The target is peptide methionine sulfoxide reductase from Drosophila melanogaster.

Target sequence: SLTITSSVTHPELKDLSTVRNEQKELNISPVHDVNVTKATATFGMGCFWGAESLYGATRGVLRTTVGYAGGSSDLPTYRKMGDHTEVLEIDYDPTVISFKELLDLFWNNHEYGLTTPIKRQYASLILYHDEEQKQVAHASKLEEQERRAPEIITTEIASKENFYPAEAYHQKYRLQGHKDLASSLNLSPKLLQTSYVATKLNGYLAGVGGIEQFKAEAETMGLTPTQRQYCYYHVEQNEGQGLYC

Starting binder: QDALTRRELKRAYRRHRDKNRDLMRSFFRRMGQDPDAFMAALDDENDDEDDEGVTEPQLHILDVFLYFNFGVQ

Predicted complex (target, then binder):
Amino acid sequence: SLTITSSVTHPELKDLSTVRNEQKELNISPVHDVNVTKATATFGMGCFWGAESLYGATRGVLRTTVGYAGGSSDLPTYRKMGDHTEVLEIDYDPTVISFKELLDLFWNNHEYGLTTPIKRQYASLILYHDEEQKQVAHASKLEEQERRAPEIITTEIASKENFYPAEAYHQKYRLQGHKDLASSLNLSPKLLQTSYVATKLNGYLAGVGGIEQFKAEAETMGLTPTQRQYCYYHVEQNEGQGLYC
Amino acid sequence: QDALTRRELKRAYRRHRDKNRDLMRSFFRRMGQDPDAFMAALDDENDDEDDEGVTEPQLHILDVFLYFNFGVQ
């Protein structure tokens, strides 16, 4: 009840020693890796900050990383992206969520160029990893095209080639705005790209998924009572506010 | 082929600022920015690419805003 009774308070995480003491006393630590069979999906769907939060709060998603892909230029960066697109790479548990279900979220959560062309940086893109994904993507696009007729949707479906992770300041953008919480999670540069708990919190703290889903899923994240109290407040405060980017 | 430069983004910002001030402030706040500080930095007419007043994440926020609201590219 201690972790629930504080949903309306304004908790702070200024003192990391409280979190460290709780971790030692309760023998818990942030869950960075989940040992299950994983599949991977790669989508371009506009600004990748919002996409990362959307999928981060999605049950069955285990890891998100934002980056550049879909073009041919070498070693892209944000300022010199060339012909690449902002993309999100998603590791997911296929026994919990299917590639088709990830595509349902894809179609419902971005502008895919129905009436106004979208520049290459923000292109609508499905980069398949294998033949099954290729076939599911094409079938899914046909279903979406039927729904949108007579307009022609412009989403590209192509083989996934190189994926270039974006600069660290782009990863888990929403979580990084919660500086004390992020510090309490011991995120190295590598973990910022790969951490399960970072992936989930980046989504929920942006107001995606909602407080009830967060309460249910939080049990698997390795968060201390102080960390959870902080998250409960902000997740509830931000619920339903929408992703602008 | 590449993202708009700092100069191009700041010029487009100034072009749209006066008629869209409230919309910009709301968007910047939702993106975790202090709208007053961010817009003050953007109002500075120093368009040099090494301008320390506007960070790369801030340029990304501005790029997204200008593109999706006004088609700036």
């Amino acid at each position: 009840s201690l972790t629930i009774t504080s949903s309306v308070t304004h908790p702070e995480l200024k003192d990391l020693s409280t979190v460290r003491n709780e971790q030692k006393e309760l023998n818990i630590s942030p869950v960075h890796d989940v040992n299950v069979t994983k599949a991977t999906a790669t989508f371009g769907m506009g600004c990748f900050w919002g996409a990362e939060s959307l999928y981060g709060a999605t049950r069955g998603v285990l890891r998100t990383t934002v980056g550049y892909a879909g073009g041919s230029s070498d070693l892209p960066t944000y300022r010199k992206m060339g012909d690449h697109t902002e993309v999100l790479e998603i590791d997911y548990d296929p026994t919990v969520i299917s590639f088709k279900e990830l595509l349902d979220l894809f179609w419902n959560n971005h502008e895919y160029g129905l009436t106004t062309p979208i520049k290459r940086q923000y292109a609508s893109l499905i980069l398949y990893h294998d033949e099954e994904q290729k076939q599911v993507a094409h079938a899914s696009k046909l279903e979406e095209q039927e729904r949108r007729a007579p307009e022609i949707i412009t989403t590209e479906i192509a083989s996934k080639e190189n994926f270039y992770p974006a600069e660290a300041y782009h990863q888990k953008y929403r979580l990084q705005g919660h500086k004390d919480l992020a510090s309490s999670l011991n995120l190295s540069p590598k973990l910022l790209q790969t951490s399960y708990v970072a992936t989930k919190l980046n989504g929920y703290l942006a107001g995606v998924g909602g407080i009830e889903q967060f309460k249910a899923e939080a049990e698997t994240m390795g968060l201390t009572p102080t960390q959870r109290q902080y998250c409960y407040y902000h997740v509830e405060q931000n619920e339903g506010q929408g992703l602008y980017c | 082929q590449d993202a708009l430069t700092r100069r191009e983004l700041k010029r487009a910002y100034r072009r749209h600022r006066d008629k869209n001030r409230d919309l910009m402030r709301s968007f910047f706040r939702r993106m975790g920015q202090d709208p007053d500080a961010f817009m003050a930095a953007l109002d500075d007419e120093n368009d040099d690419e090494d301008d320390e007043g506007v960070t790369e994440p801030q340029l990304h926020i501005l790029d997204v805003f200008l593109y999706f609201n006004f088609g700036v590219q």

All structures and binding effects described here are predicted by computation, not measured in a laboratory.

The first variant mutates binder Phe27 to Leu, Arg30 to Glu and Tyr67 to Phe, and is predicted to be strongly deleterious. Arg30 hydrogen-bonds to target Arg174 and Tyr244, whereas Glu30 only grazes them. Phe67 loses a hydrogen bond to the target's Lys119 backbone, while Leu27 settles against Tyr244. The lost bonds may matter, but no single mutation can be blamed. The start remains the running best.

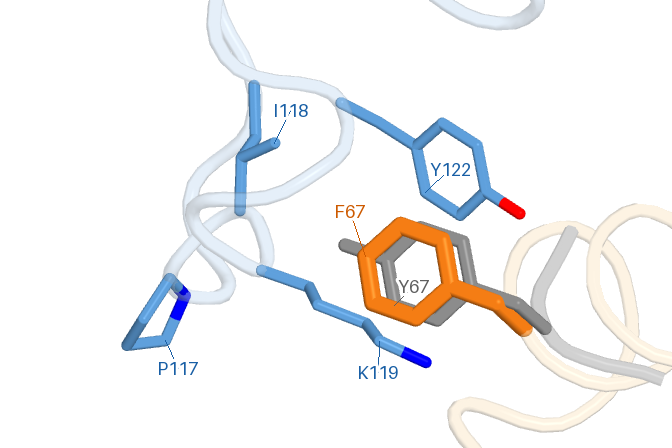
Tyr67 to Phe, with the old side chain gray, the new one orange, and target residues including Lys119 and Tyr122 blue. Each close-up shows one of several predicted models, with close polar atoms joined by dashes; the discussion ignores those that don't recur across predictions.

Combining Glu56 to Met, Tyr67 to Gln and Phe68 to Val is predicted to be deleterious. Met56 still touches target Arg79 but cannot keep glutamate's salt bridge, and Val68 falls short of target Tyr122. Gln67 shifts its hydrogen bond to the target's Pro117 backbone. Lost charge pairing and aromatic contact are plausible costs.

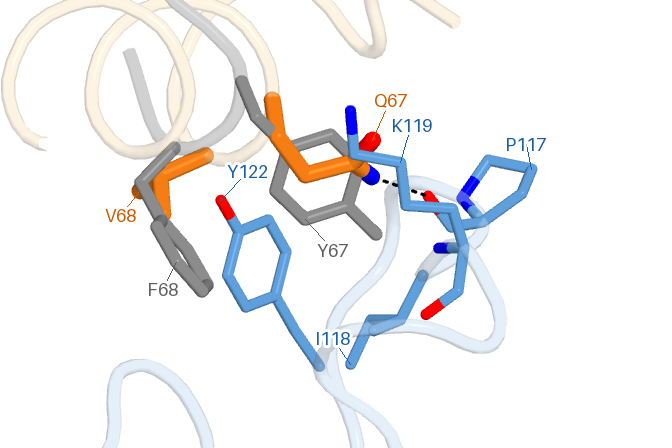
Tyr67 to Gln and Phe68 to Val, near target Pro117, Lys119 and Tyr122.

Pro57 to Ile with His60 to Trp is predicted to be strongly deleterious. Pro57 normally rests on target Tyr169, and His60 sits between target Trp49, Tyr78 and His170, hydrogen-bonding to Glu86 and His170. The variant cannot be placed reliably, so crowding by tryptophan is only a guess.

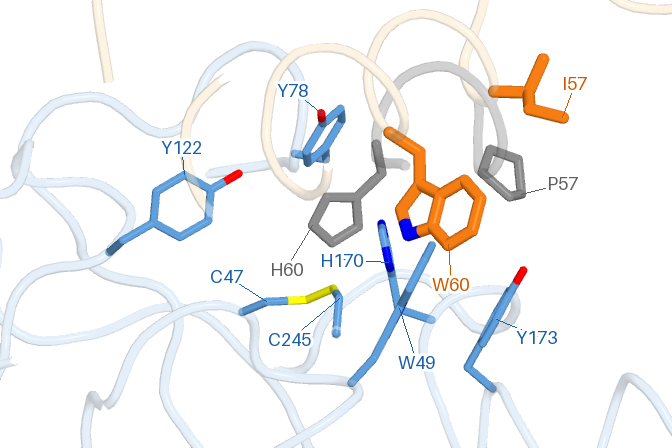
His60 to Trp and Pro57 to Ile, overlaid on the earlier pose beside target Trp49, Tyr78 and His170.

For Glu49 to Asp with Gln73 to Met, the predicted effect is neutral. The shorter Asp49 loses a salt bridge to target Arg79, suggesting that this loop contact is dispensable. Met73 lies against target Lys119 as glutamine does. Neither mutation is kept.

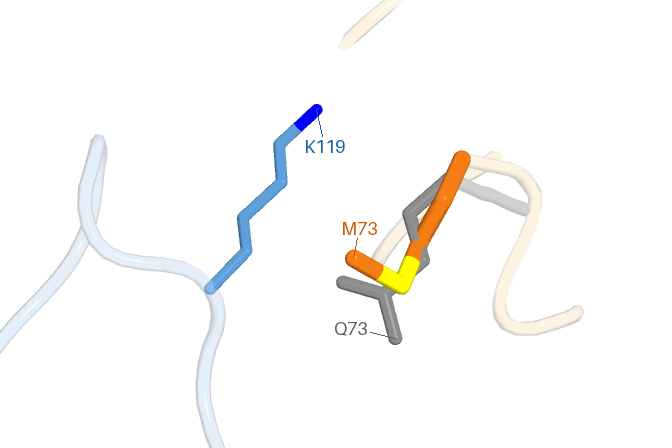
Gln73 to Met, beside target Lys119.

Together, Asp63 to Glu, Val64 to Asp and Gln73 to Arg are predicted to be highly deleterious, leaving no dependable bound structure. In the running best, Asp63 hydrogen-bonds to target Tyr78, Val64 touches target Tyr122 and Cys245, and Gln73 meets target Lys119. A carboxylate in valine's largely nonpolar surroundings could be costly, as could arginine beside lysine.

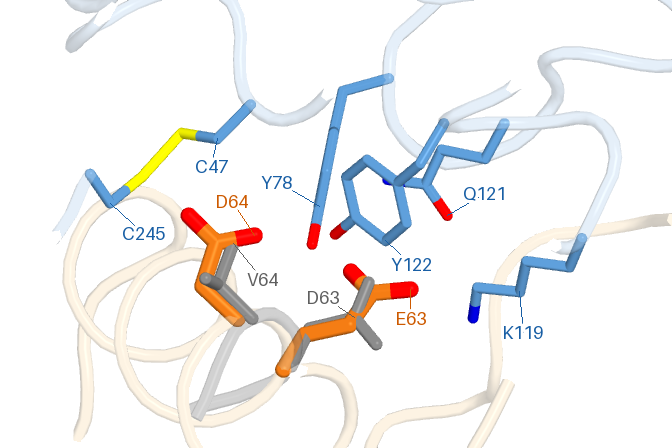
Val64 to Asp and Asp63 to Glu, overlaid on the earlier pose near target Tyr78, Tyr122 and Cys245.

Arg30 to Asn with Glu52 to Pro is predicted to be beneficial. In the binder's first helix, Asn30 keeps the backbone hydrogen bond to target Arg174 and adds side-chain bonds to that arginine and to the backbone of target Gly242 and Tyr244. A short, neutral amide seems well suited beside a positive charge. Pro52 makes no lasting contact but might stiffen its loop, so credit cannot be assigned. Both mutations enter the running best.

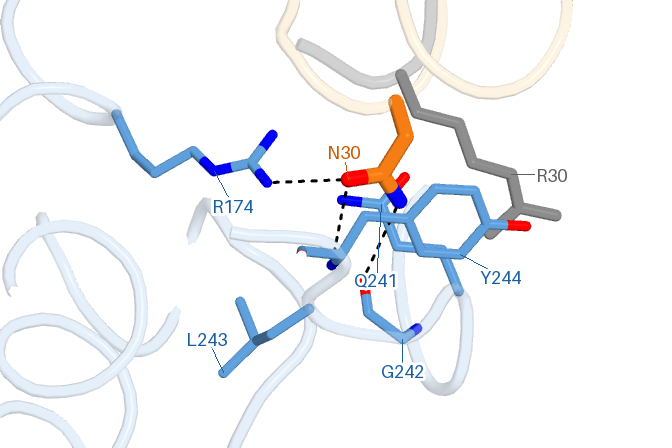
Arg30 to Asn, among target Arg174, Gly242 and Tyr244.

The next variant, Asn30 to Trp, Val64 to Leu and Phe68 to Val, is predicted to be strongly deleterious. Trp30 still leans on target Tyr244 but gives up asparagine's side-chain hydrogen bonds, and Val68 again loses target Tyr122. Leu64 reaches target Cys47, apparently without compensating.

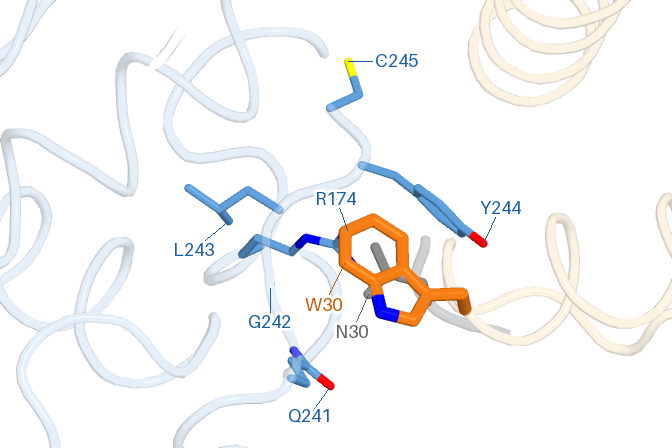
Asn30 to Trp, among target Arg174, Gly242 and Tyr244.

With Ala3 to Thr, Pro57 to Glu and Ile61 to Leu, the prediction is deleterious. Leu61 retains target Trp49, and Glu57 touches target Tyr173 as well as Tyr169. The clearer loss is at the binder's N-terminus, where backbone hydrogen bonds to target Arg79 and Gly82 disappear, perhaps because branched threonine fits less snugly than alanine.

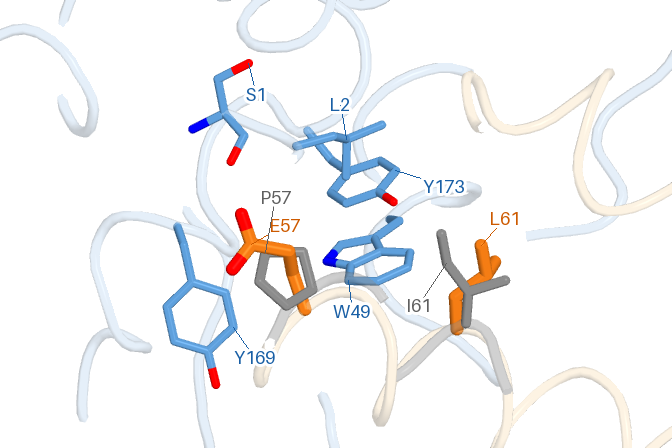
Pro57 to Glu and Ile61 to Leu, near target Trp49, Tyr169 and Tyr173.

Mutating Asp63 to Gln, Tyr67 to Glu and Phe68 to Thr is predicted to be severely deleterious. This replaces the aspartate bonded to target Tyr78 and both rings resting on target Tyr122. The binder's third helix may lose too much support, though no trustworthy pose is available to confirm it.

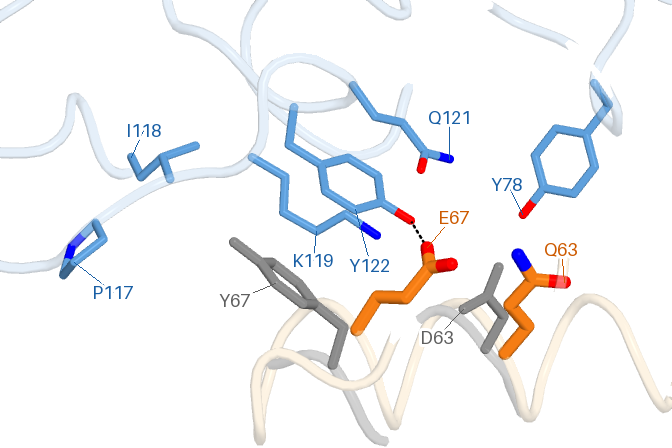
Tyr67 to Glu and Asp63 to Gln, near target Tyr78, Lys119 and Tyr122.

Pairing His60 to Tyr with Tyr67 to Phe is predicted to be beneficial. Tyr60 keeps histidine's packing partners, extends to target Cys47 and Phe48, and hydrogen-bonds to target Glu86 instead of His170. Phe67 stays against target Lys119 and Tyr122 without tyrosine's hydrogen bonds. Fuller occupation of the pocket around position 60 is the likelier explanation, though it is not isolated. Both mutations are carried forward.

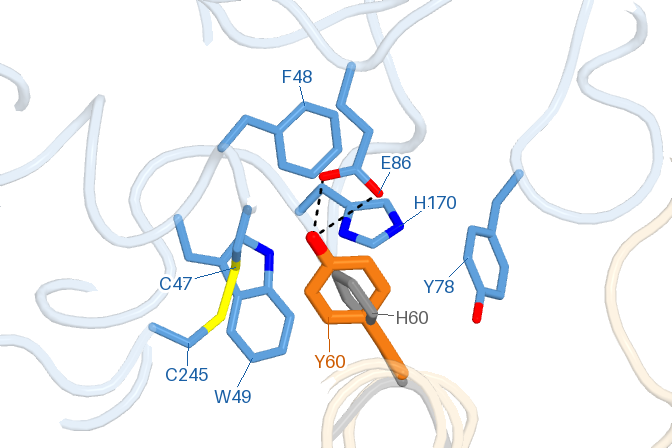
His60 to Tyr, surrounded by target Cys47, Phe48, Trp49 and Glu86.

Tyr60 to Phe, Val64 to Arg and Phe68 to Val are jointly predicted to be deleterious. Phe60 fills the same pocket but has no hydroxyl for target Glu86. Arg64 trades target Cys47 for Tyr122, which Val68 no longer reaches. Any of these could contribute.

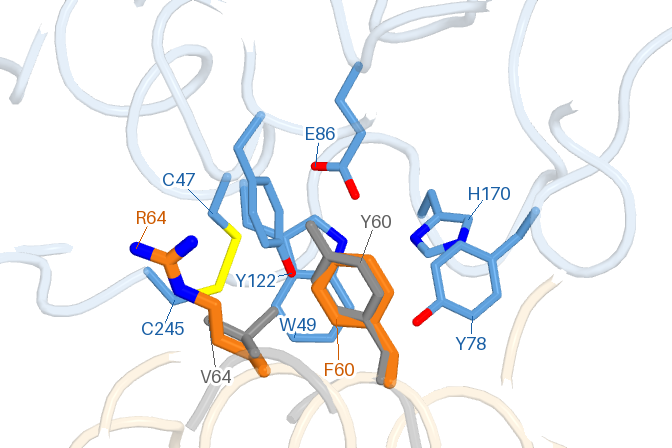
Tyr60 to Phe and Val64 to Arg, near target Glu86, Tyr122 and Cys245.

Val64 to Ser with Phe67 to Tyr is predicted to be neutral. Ser64 gives up valine's contact with target Cys47 and only brushes Cys245, while Tyr67 regains its hydrogen bond to the target's Lys119 backbone. The effects may cancel or both be small, and the running best is unchanged.

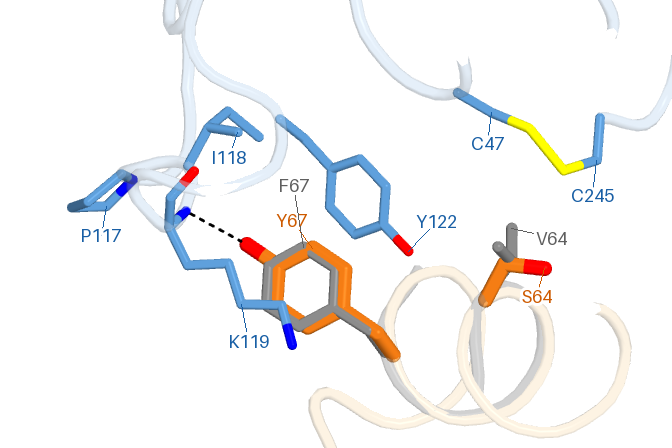
Phe67 to Tyr and Val64 to Ser, near target Lys119, Tyr122 and Cys245.

For Glu56 to Arg with Gln73 to Lys, the predicted effect is strongly deleterious. The first reverses the charge that pairs with target Arg79, and the second puts a positive charge by target Lys119. Repulsion is a reasonable inference, although the bound arrangement is too uncertain to inspect.

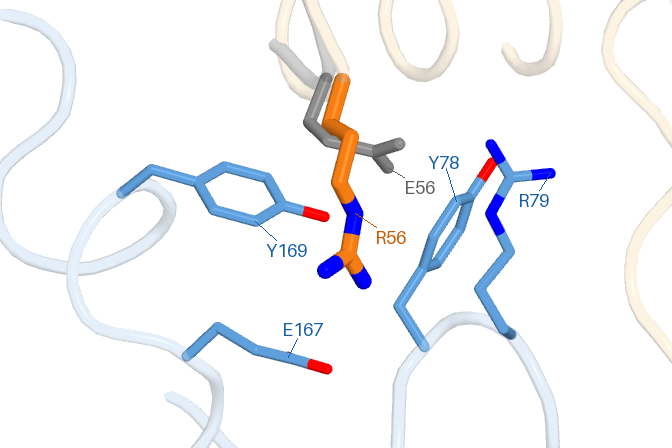
Glu56 to Arg, overlaid on the earlier pose beside target Arg79, Glu167 and Tyr169.

A variant with Gly53 to Ser, Val64 to Ser and Phe67 to Tyr is predicted to be beneficial, and becomes the running best. Since the latter two are neutral as a pair, the difference points to Ser53, which has no persistent target contact. It may restrain the loop before the third helix, where binder Glu56 now presses against target Tyr78 and Arg79, albeit near the like-charged Glu167.

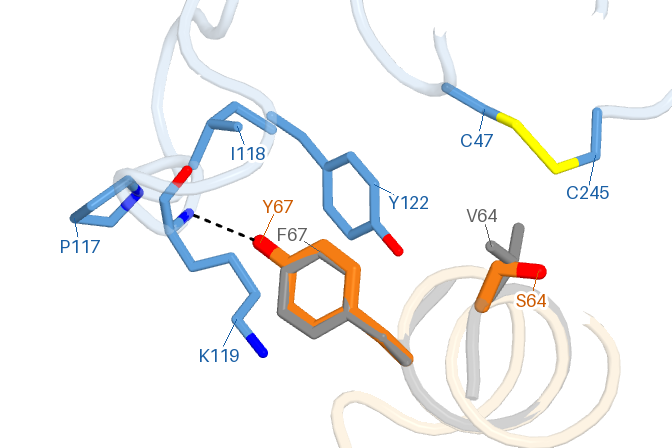
Phe67 to Tyr and Val64 to Ser, with target Cys47, Lys119 and Tyr122.

Arg6 to Phe with Tyr60 to Gln is predicted to be highly deleterious. Gln60 hydrogen-bonds to target His170 but loses Cys47, Phe48 and Glu86, and binder Glu56 loses its added packing. Arg6 only skims target Arg79 to begin with, so the underfilled pocket is the stronger suspect.

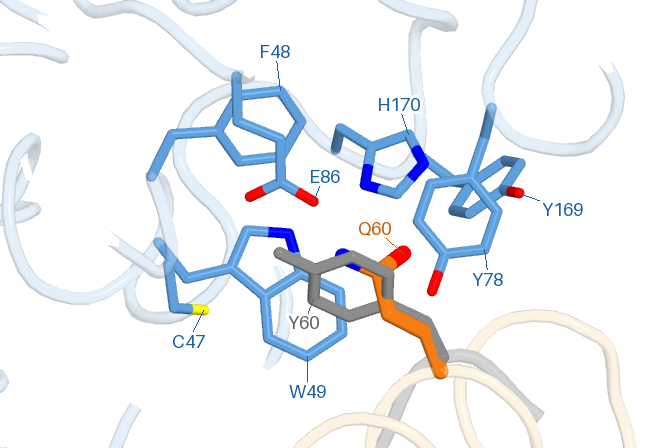
Tyr60 to Gln, among target Trp49, Glu86 and His170.

Introducing Ala3 to Asp, Leu9 to Tyr and Tyr67 to Trp is predicted to be strongly deleterious. Asp3 gains a salt bridge to target Arg79, but backbone hydrogen bonds to that residue and target Gly82 are lost. Trp67 reaches target Ile118 while losing the bond to Lys119, and Tyr9 hardly engages. The new charge pair apparently cannot offset the losses.

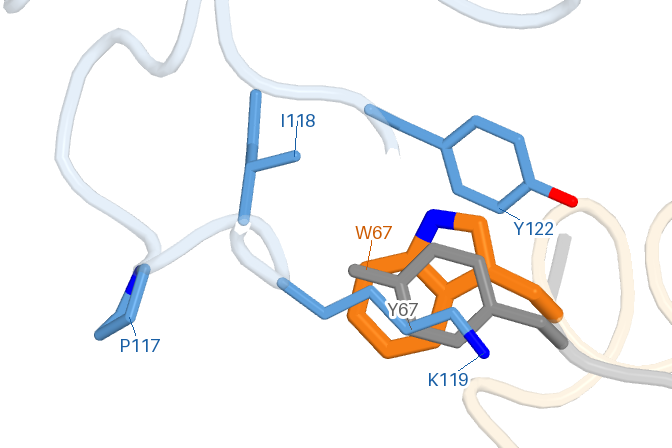
Tyr67 to Trp, beside target Ile118, Lys119 and Tyr122.

The best design overall carries Arg30 to Asn, Glu52 to Pro, Gly53 to Ser, His60 to Tyr and Val64 to Ser. Together they are predicted to be strongly beneficial relative to the start, with a confidently modelled interface.

Final binder: QDALTRRELKRAYRRHRDKNRDLMRSFFRNMGQDPDAFMAALDDENDDEDDPSVTEPQLYILDSFLYFNFGVQ

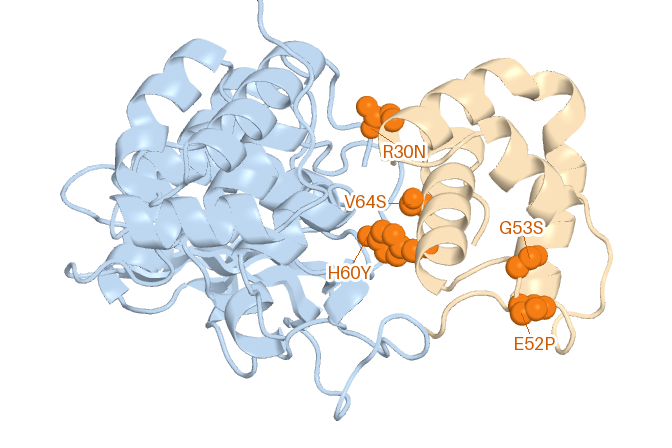
The final complex, with the target pale blue, the binder pale orange and the mutated side chains as orange spheres.

The predictions favor tyrosine at binder position 60, filling the pocket lined by target Cys47, Phe48, Trp49, Tyr78 and His170 and bonding to Glu86. They also favor a compact amide at 30 beside target Arg174, an acid at 56 near target Arg79, and tyrosine or phenylalanine at 67 with phenylalanine at 68 against target Tyr122. Alanine at 3 appears to preserve N-terminal backbone pairing, and proline and serine at 52 and 53 may help indirectly. Position 64 accepts valine or serine. Judging from combined mutations, the predictions disfavor tryptophan or glutamine at 60, glutamate or tryptophan at 30, positive charge at 56, either charge at 64, larger residues at 3 and loss of the ring at 68.